Researcher: The target is the bacterial urease accessory protein UreF: MNDSLFPIGGYSHSYGLETYIQKGIIHDAATAERYLKNKLRYTFLYTDLLAVRIAYDAAASKDLKKLDELEDILEASKVPKEIREASQKLGSRFVKTLMGMKSDWDTEIFHQYLEQRRGKSICHPCAYGVFCACENIEKAEALATFLYAQASAAVTNCVKTIPLSQSAGQKLLFSLYPIFEEILKLVESSGEELLCVSSPGFDLRSIQHEQLYSRLYMS

The starting minibinder is: SPLPFIKSYIRMAKKWLAEAEKALKKAESDDYELAENLKNFIKVLKATLELAENDEKYVKELSQ

Co-folded model of the target and the binder:
């Protein structure tokens, strides 16, 4: 699944999307729009996007302890084993890609963050947030770019796999723009206590069903 | 208006595309795994840029 490992636009939840397409639950532009709007507004916002904001702020203030704590929370929140392993693989590939692109990159905080996480996992949203802070990209721009990259990569996957025409894909992406403004407003006003809380019932009960969930949805 | 949002993405993605293509040229002889990661990254950037540029044109046409 080479295309499922996009380093920047990552659709770490793509096997949910691909599974729904395979089952016929998502089968046209209307069902894709409904799925993507809900996923972005109620799940992605309080997991990956909020994580980007928290990582950005921690890197900007050189708070390595906060970065380490954030990464531990995000790893623990990925209860199904296959989701957790996919997130780890995506994060590792993203960091390798960043280091390859920026061979003369010597930002102290980014290297300290990598060293602190040696032998542990790095999640794509966290590495992206730290990277953007180190590159002096404005926070609002970093968040908007991450949201757009995720949404457009998901639309590209829909065009390929449902399939959709290119024009239907264009209209689908266009239909998402109003919810992007809402999401970006909400992520700026959300407290850190909202991290990963948007999926009630996943914290404790999902842990006890991890093996079954993985077989049913992640194989 | 979604236009500033679309333009911001186009600017950032074009910057990263240029950097990724430069890195790929070097990595093709040095690091196969990195080269494959960069090829996939470039593929995604190009696909999402095509969508963004087409949407930019569509939005501009609607405002005329």

Modeller: All structures and binding outcomes here are computed predictions, not measurements.

Researcher: In the binder's first helix, Phe5 touches target Ala144, Tyr148, Tyr177, Phe180 and Leu184. How does the F5S substitution alter the interaction?

Modeller: The predicted interaction is essentially unaltered, so the starting design remains the parent. Serine keeps only target Phe180, but binder Ile6 and Asp55 pick up target Tyr148, which may offset losing the ring.

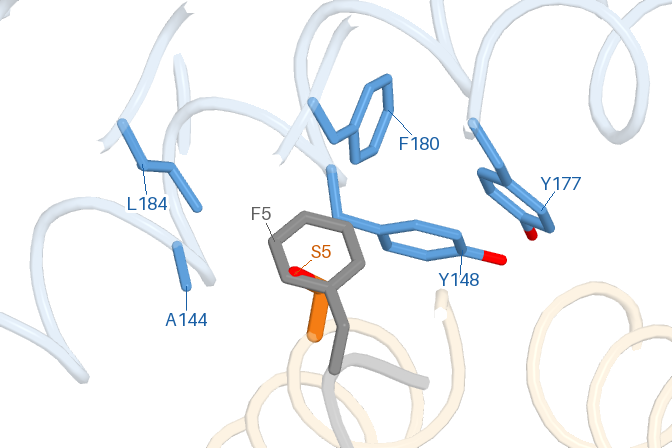
F5S, with the old side chain gray, the new one orange, and target Ala144, Tyr148, Tyr177, Phe180 and Leu184 blue. These views use one predicted model apiece and draw its polar contacts as dashes; the text counts only contacts that most of the models share.

Researcher: Binder Asn54, in the second helix, rests against target Gln170. How does N54L affect recognition?

Modeller: Predicted recognition suffers, and the parent stays. Leucine still meets Gln170 and adds a backbone hydrogen bond to it, so the contacts don't explain the decline.

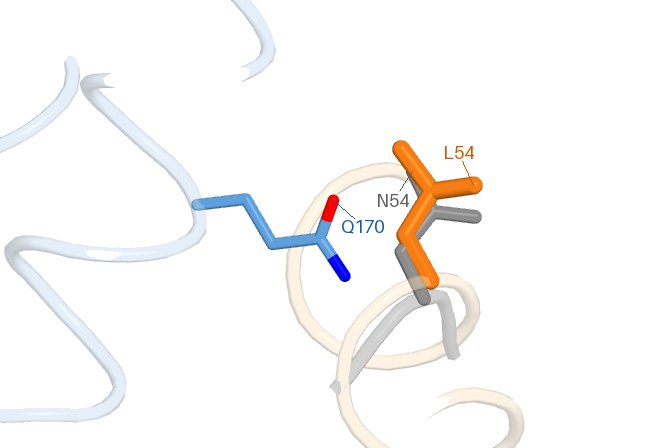
N54L beside target Gln170.

Researcher: Binder Asn40, also in the second helix, has no steady target contact. Would the N40W variant lose grip?

Modeller: No, its modelled grip tightens greatly, and it becomes the parent. Tryptophan lies against target Leu90 and Arg93, plausibly covering leucine and the arginine's hydrocarbon stem. The pose also shifts: binder Pro2 and Ile6 reach target Phe174 and Tyr148, and binder Asn37 hydrogen-bonds to Arg93, while binder Asp31, Glu33 and Leu34 give up contacts with target Lys96. The gain may therefore extend beyond the ring itself.

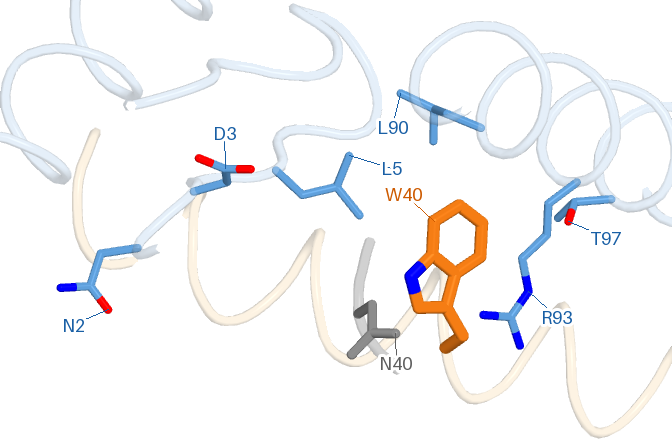
N40W with nearby target residues, including Leu90, Arg93 and Thr97.

Researcher: Binder Ala23, in the first helix, touches target Met101. What's the verdict on A23L?

Modeller: Unfavourable, with far weaker predicted binding, so alanine stays. Leucine reaches target Gly100 and Met101, but binder Leu34 and Leu38 lose those partners, and binder Trp16 loses target Phe131. Its branched side chain may wedge its neighbours away.

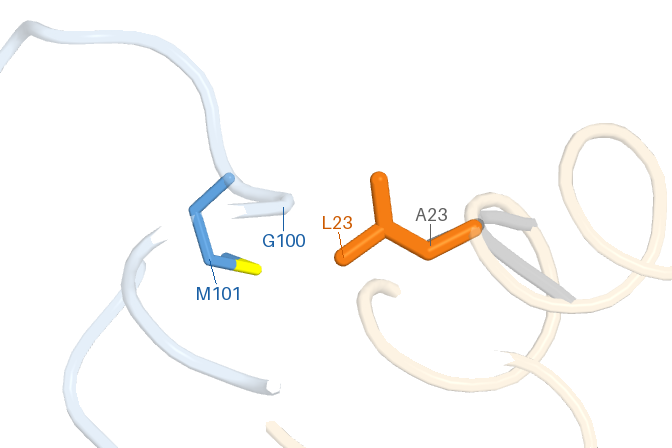
A23L by target Gly100 and Met101, with the old binder laid onto the new pose.

Researcher: Glu33, early in the binder's second helix, forms a salt bridge with target Lys96. What does E33P do to the interaction?

Modeller: It leaves the computed interaction about the same and isn't kept. Proline has no steady partner, while binder Val44 gains target Phe6. The bridge seems dispensable, and helices often tolerate proline near their start.

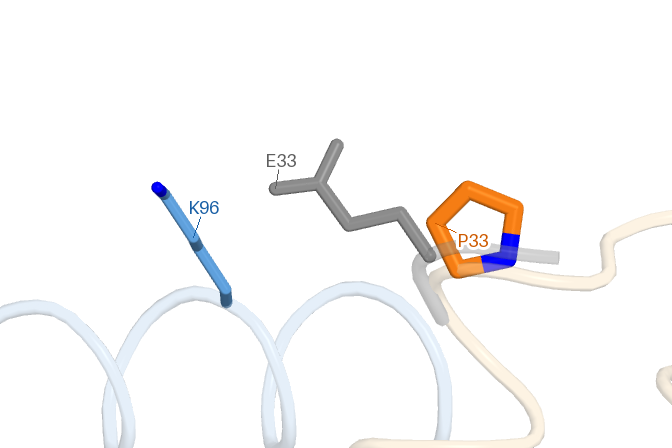
E33P near target Lys96.

Researcher: Binder Pro4, in the first helix, makes no lasting target contact. Could you explain the effect of P4F on recognition?

Modeller: Predicted recognition improves, making N40W+P4F the parent. Phenylalanine settles against target Ala144, whose small side chain probably leaves room for a ring. Binder Ser1 gains a backbone hydrogen bond to target Glu181, which binder Phe5 now touches too, although binder Pro2 loses target Phe174.

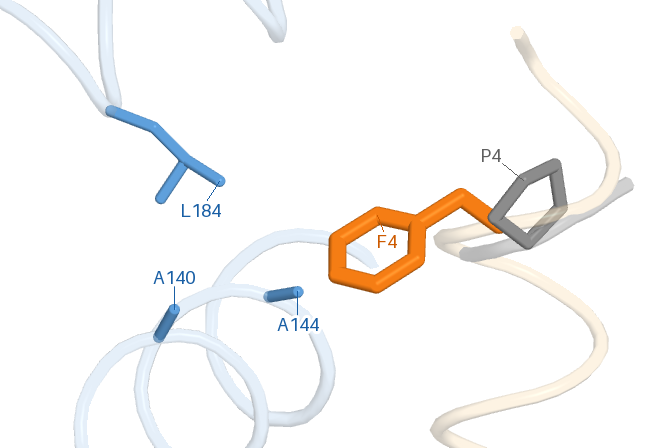
P4F with target Ala140, Ala144 and Leu184.

Researcher: Tyr9, in the binder's first helix, sits among target Ile8, Thr145, Tyr148 and Ala149. Would Y9F loosen the grip?

Modeller: No, the expected grip stays about the same, and the parent stands. Phenylalanine keeps those partners and adds a backbone hydrogen bond to Thr145, suggesting that the hydroxyl contributes little.

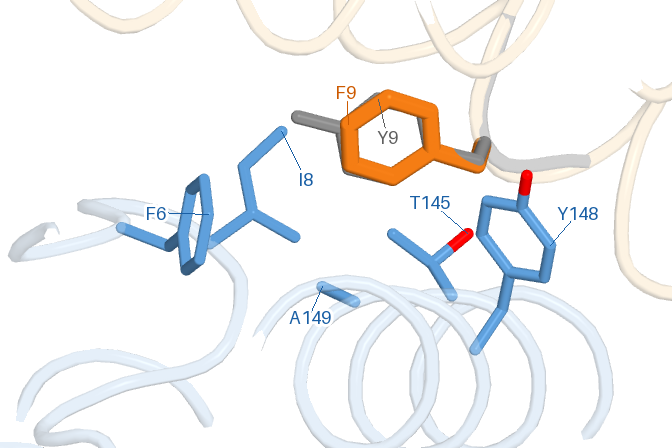
Y9F among target Phe6, Ile8, Thr145, Tyr148 and Ala149.

Researcher: Val59, late in the binder's second helix, contacts target Phe174. What's the verdict on V59A?

Modeller: Neutral for predicted binding, so valine stays. Alanine still reaches Phe174, joined by binder Pro2 and Asp55. Contacts lost at target Phe6, Pro7 and Ile8 may cancel those gains.

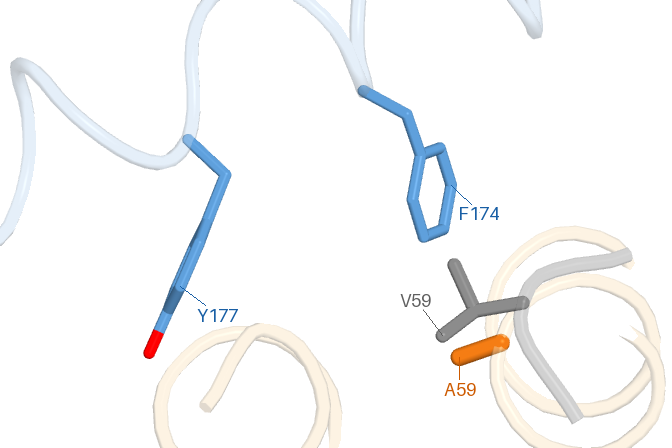
V59A beside target Phe174 and Tyr177.

Researcher: Binder Arg11, in the first helix, makes a salt bridge with target Glu141. How does R11Q alter the interaction?

Modeller: The modelled interaction hardly changes, and the parent is retained. Glutamine finds no steady partner, so the bridge probably adds little, as is common where water competes for the charges.

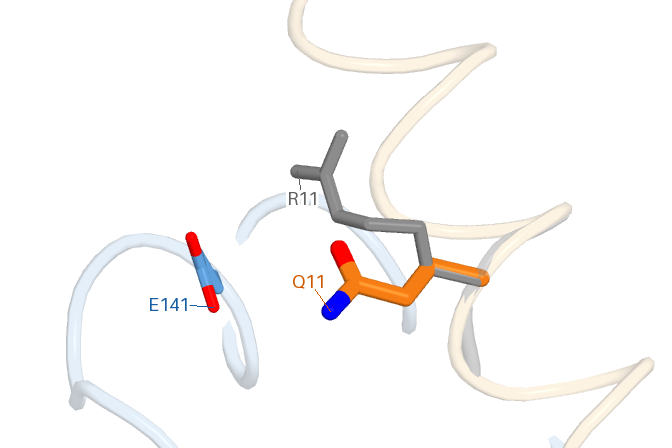
R11Q near target Glu141.

Researcher: Back at binder Tyr9, against target Ile8, Thr145, Tyr148 and Ala149, how does Y9L affect recognition?

Modeller: Recognition looks essentially the same in the prediction, so tyrosine stays. Leucine keeps all but Ile8 and makes a backbone hydrogen bond to Thr145, while Tyr148 trades binder Ala52 for binder Phe5. A sizeable hydrophobic side chain appears sufficient, aromatic or not.

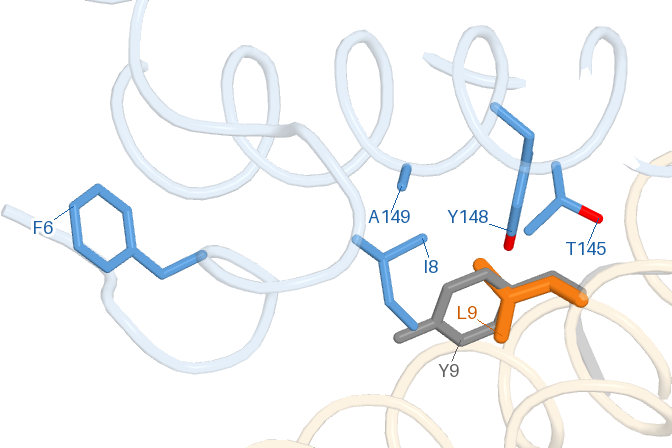
Y9L among target Phe6, Ile8, Thr145, Tyr148 and Ala149.

Researcher: Glu36, in the binder's second helix, only grazes target Arg93. Would the E36D variant lose grip?

Modeller: No, its predicted grip is about level, and the parent stays. The shorter acid also just brushes Arg93, suggesting a peripheral position. Binder Leu38 loses target Met101 at no evident cost.

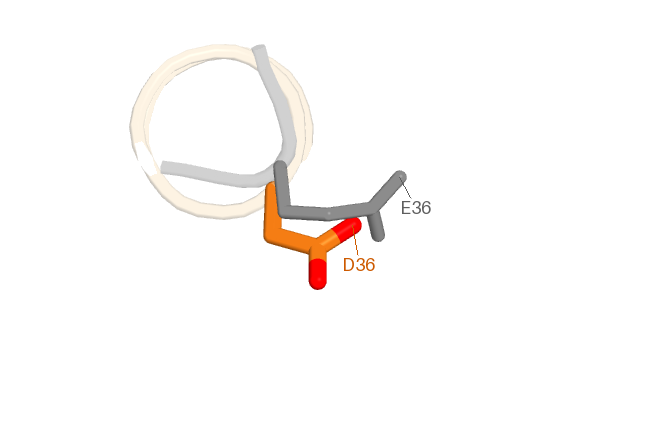
E36D, with no target residue close enough to draw.

Researcher: Next door, binder Asn37 hydrogen-bonds to target Arg93. Your verdict on N37D?

Modeller: Neutral. Computed binding is essentially unchanged, so asparagine stays. Aspartate makes a salt bridge with Arg93, but the cost of stripping water from the charges may offset their attraction.

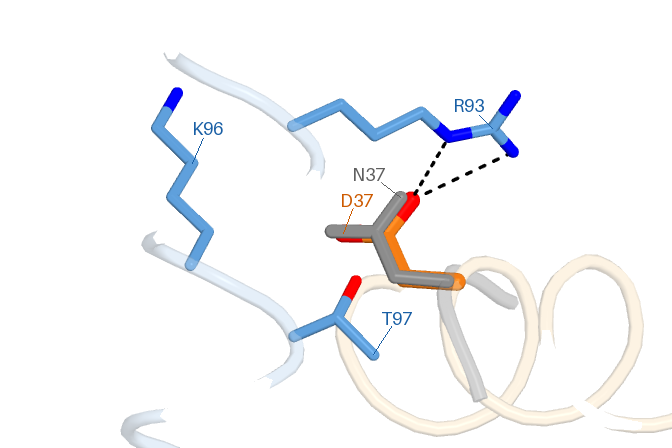
N37D with target Arg93, Lys96 and Thr97.

Researcher: Returning to binder Ala23, against target Met101, how does A23H alter the interaction?

Modeller: The predicted interaction is much the same, and the substitution isn't kept. Histidine still touches Met101, and binder Glu19 no longer sits close to the like-charged target Glu135. Size alone thus can't explain the leucine result. A flat ring may fit where a branched chain doesn't, though the parent also differs.

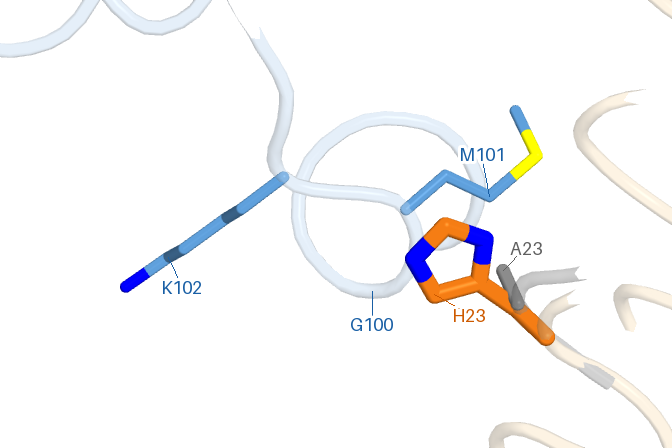
A23H beside target Gly100, Met101 and Lys102.

Researcher: Given binder Arg11's salt bridge with target Glu141, what does R11A mean for recognition?

Modeller: Modelled recognition is about the same, so the parent stands. Alanine has no steady target contact and, like glutamine, suggests that this charge pair is optional.

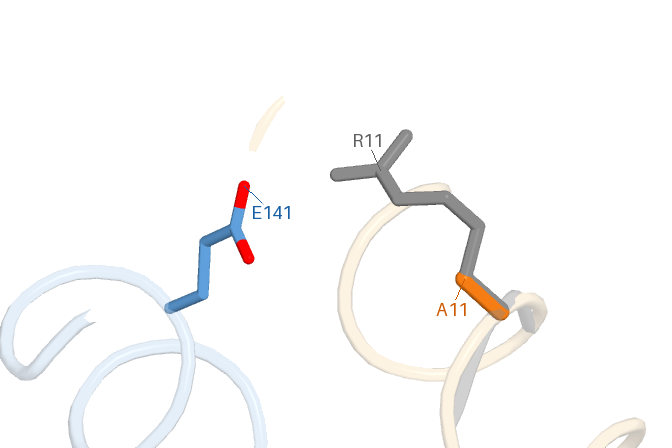
R11A near target Glu141.

Researcher: Leu34, in the binder's second helix, leans on target Gly100. Would L34Q loosen the grip?

Modeller: No, the expected grip is similar, and leucine stays. Glutamine hydrogen-bonds to the backbone of target Lys96 and Thr97, apparently an even trade for the nonpolar contact.

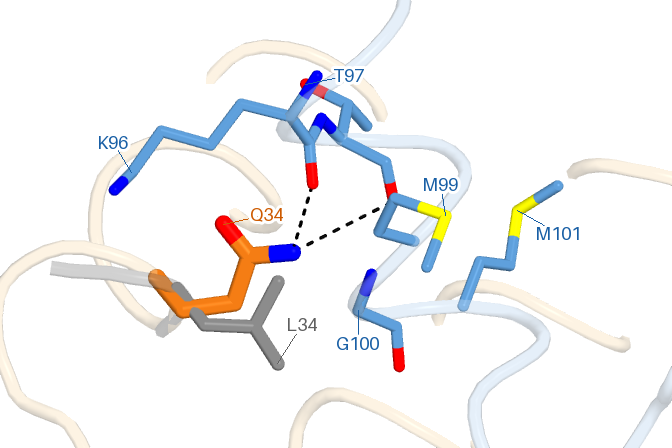
L34Q with target Lys96, Thr97, Met99, Gly100 and Met101.

Researcher: Binder Trp40 now lies against target Pro7, Leu90 and Arg93. What's the verdict on reverting it with W40N?

Modeller: Neutral for predicted binding, so the parent keeps tryptophan. Asparagine has no steady partner, and binder Asn37 and Leu45 lose target Arg93 and Ile8, while binder Asp31 and Leu34 regain target Lys96. That recovery, or the presence of binder Phe4, may compensate, but the contacts don't settle why the earlier large gain isn't undone.

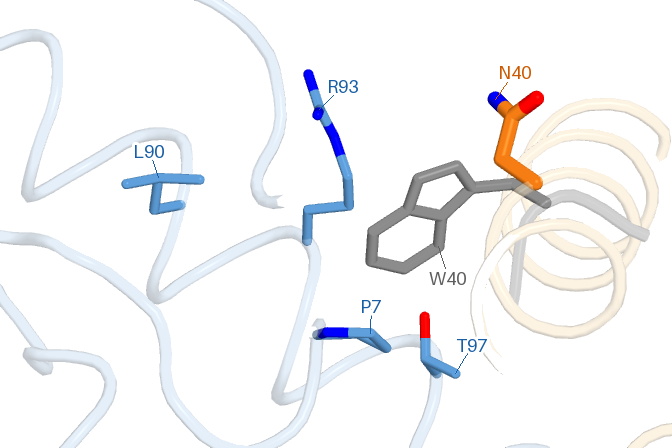
W40N with target Pro7, Leu90, Arg93 and Thr97.

Researcher: Which design is best overall?

Modeller: N40W+P4F, with far better predicted binding than the start and a confidently modelled interface: SPLFFIKSYIRMAKKWLAEAEKALKKAESDDYELAENLKWFIKVLKATLELAENDEKYVKELSQ

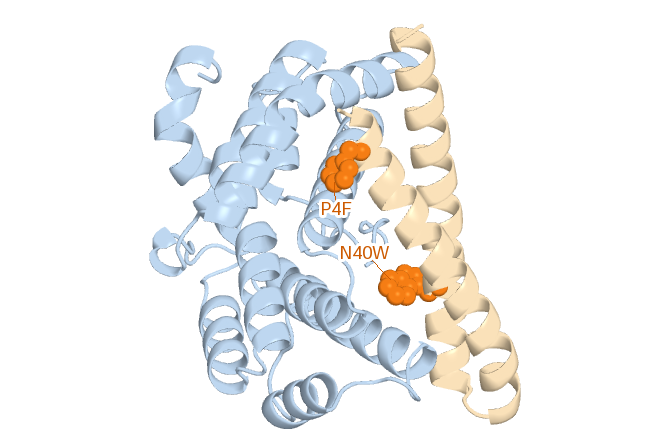
The final complex, with the target pale blue, the binder pale orange and the N40W+P4F side chains as orange spheres.

Researcher: What does this target want from a binder?

Modeller: The predictions favour aromatic side chains at previously idle binder positions: Phe4 against target Ala144, and Trp40 against target Pro7, Leu90 and Arg93, although Trp40 appears dispensable once Phe4 is present.

They extend a largely hydrophobic face. Binder position 9 accepts tyrosine, phenylalanine or leucine against target Thr145, Tyr148 and Ala149. Binder Trp16 and Phe41 cover the patch around target Met101, and binder Tyr58 and Leu62 meet target Phe174, though no variant tests them. Broad contact needn't make a residue essential, as binder Phe5 shows.

Adding or removing single salt bridges makes little predicted difference. The predictions favour avoiding leucine at binder position 54 and especially at 23, where alanine or histidine preserves the neighbouring hydrophobic contacts.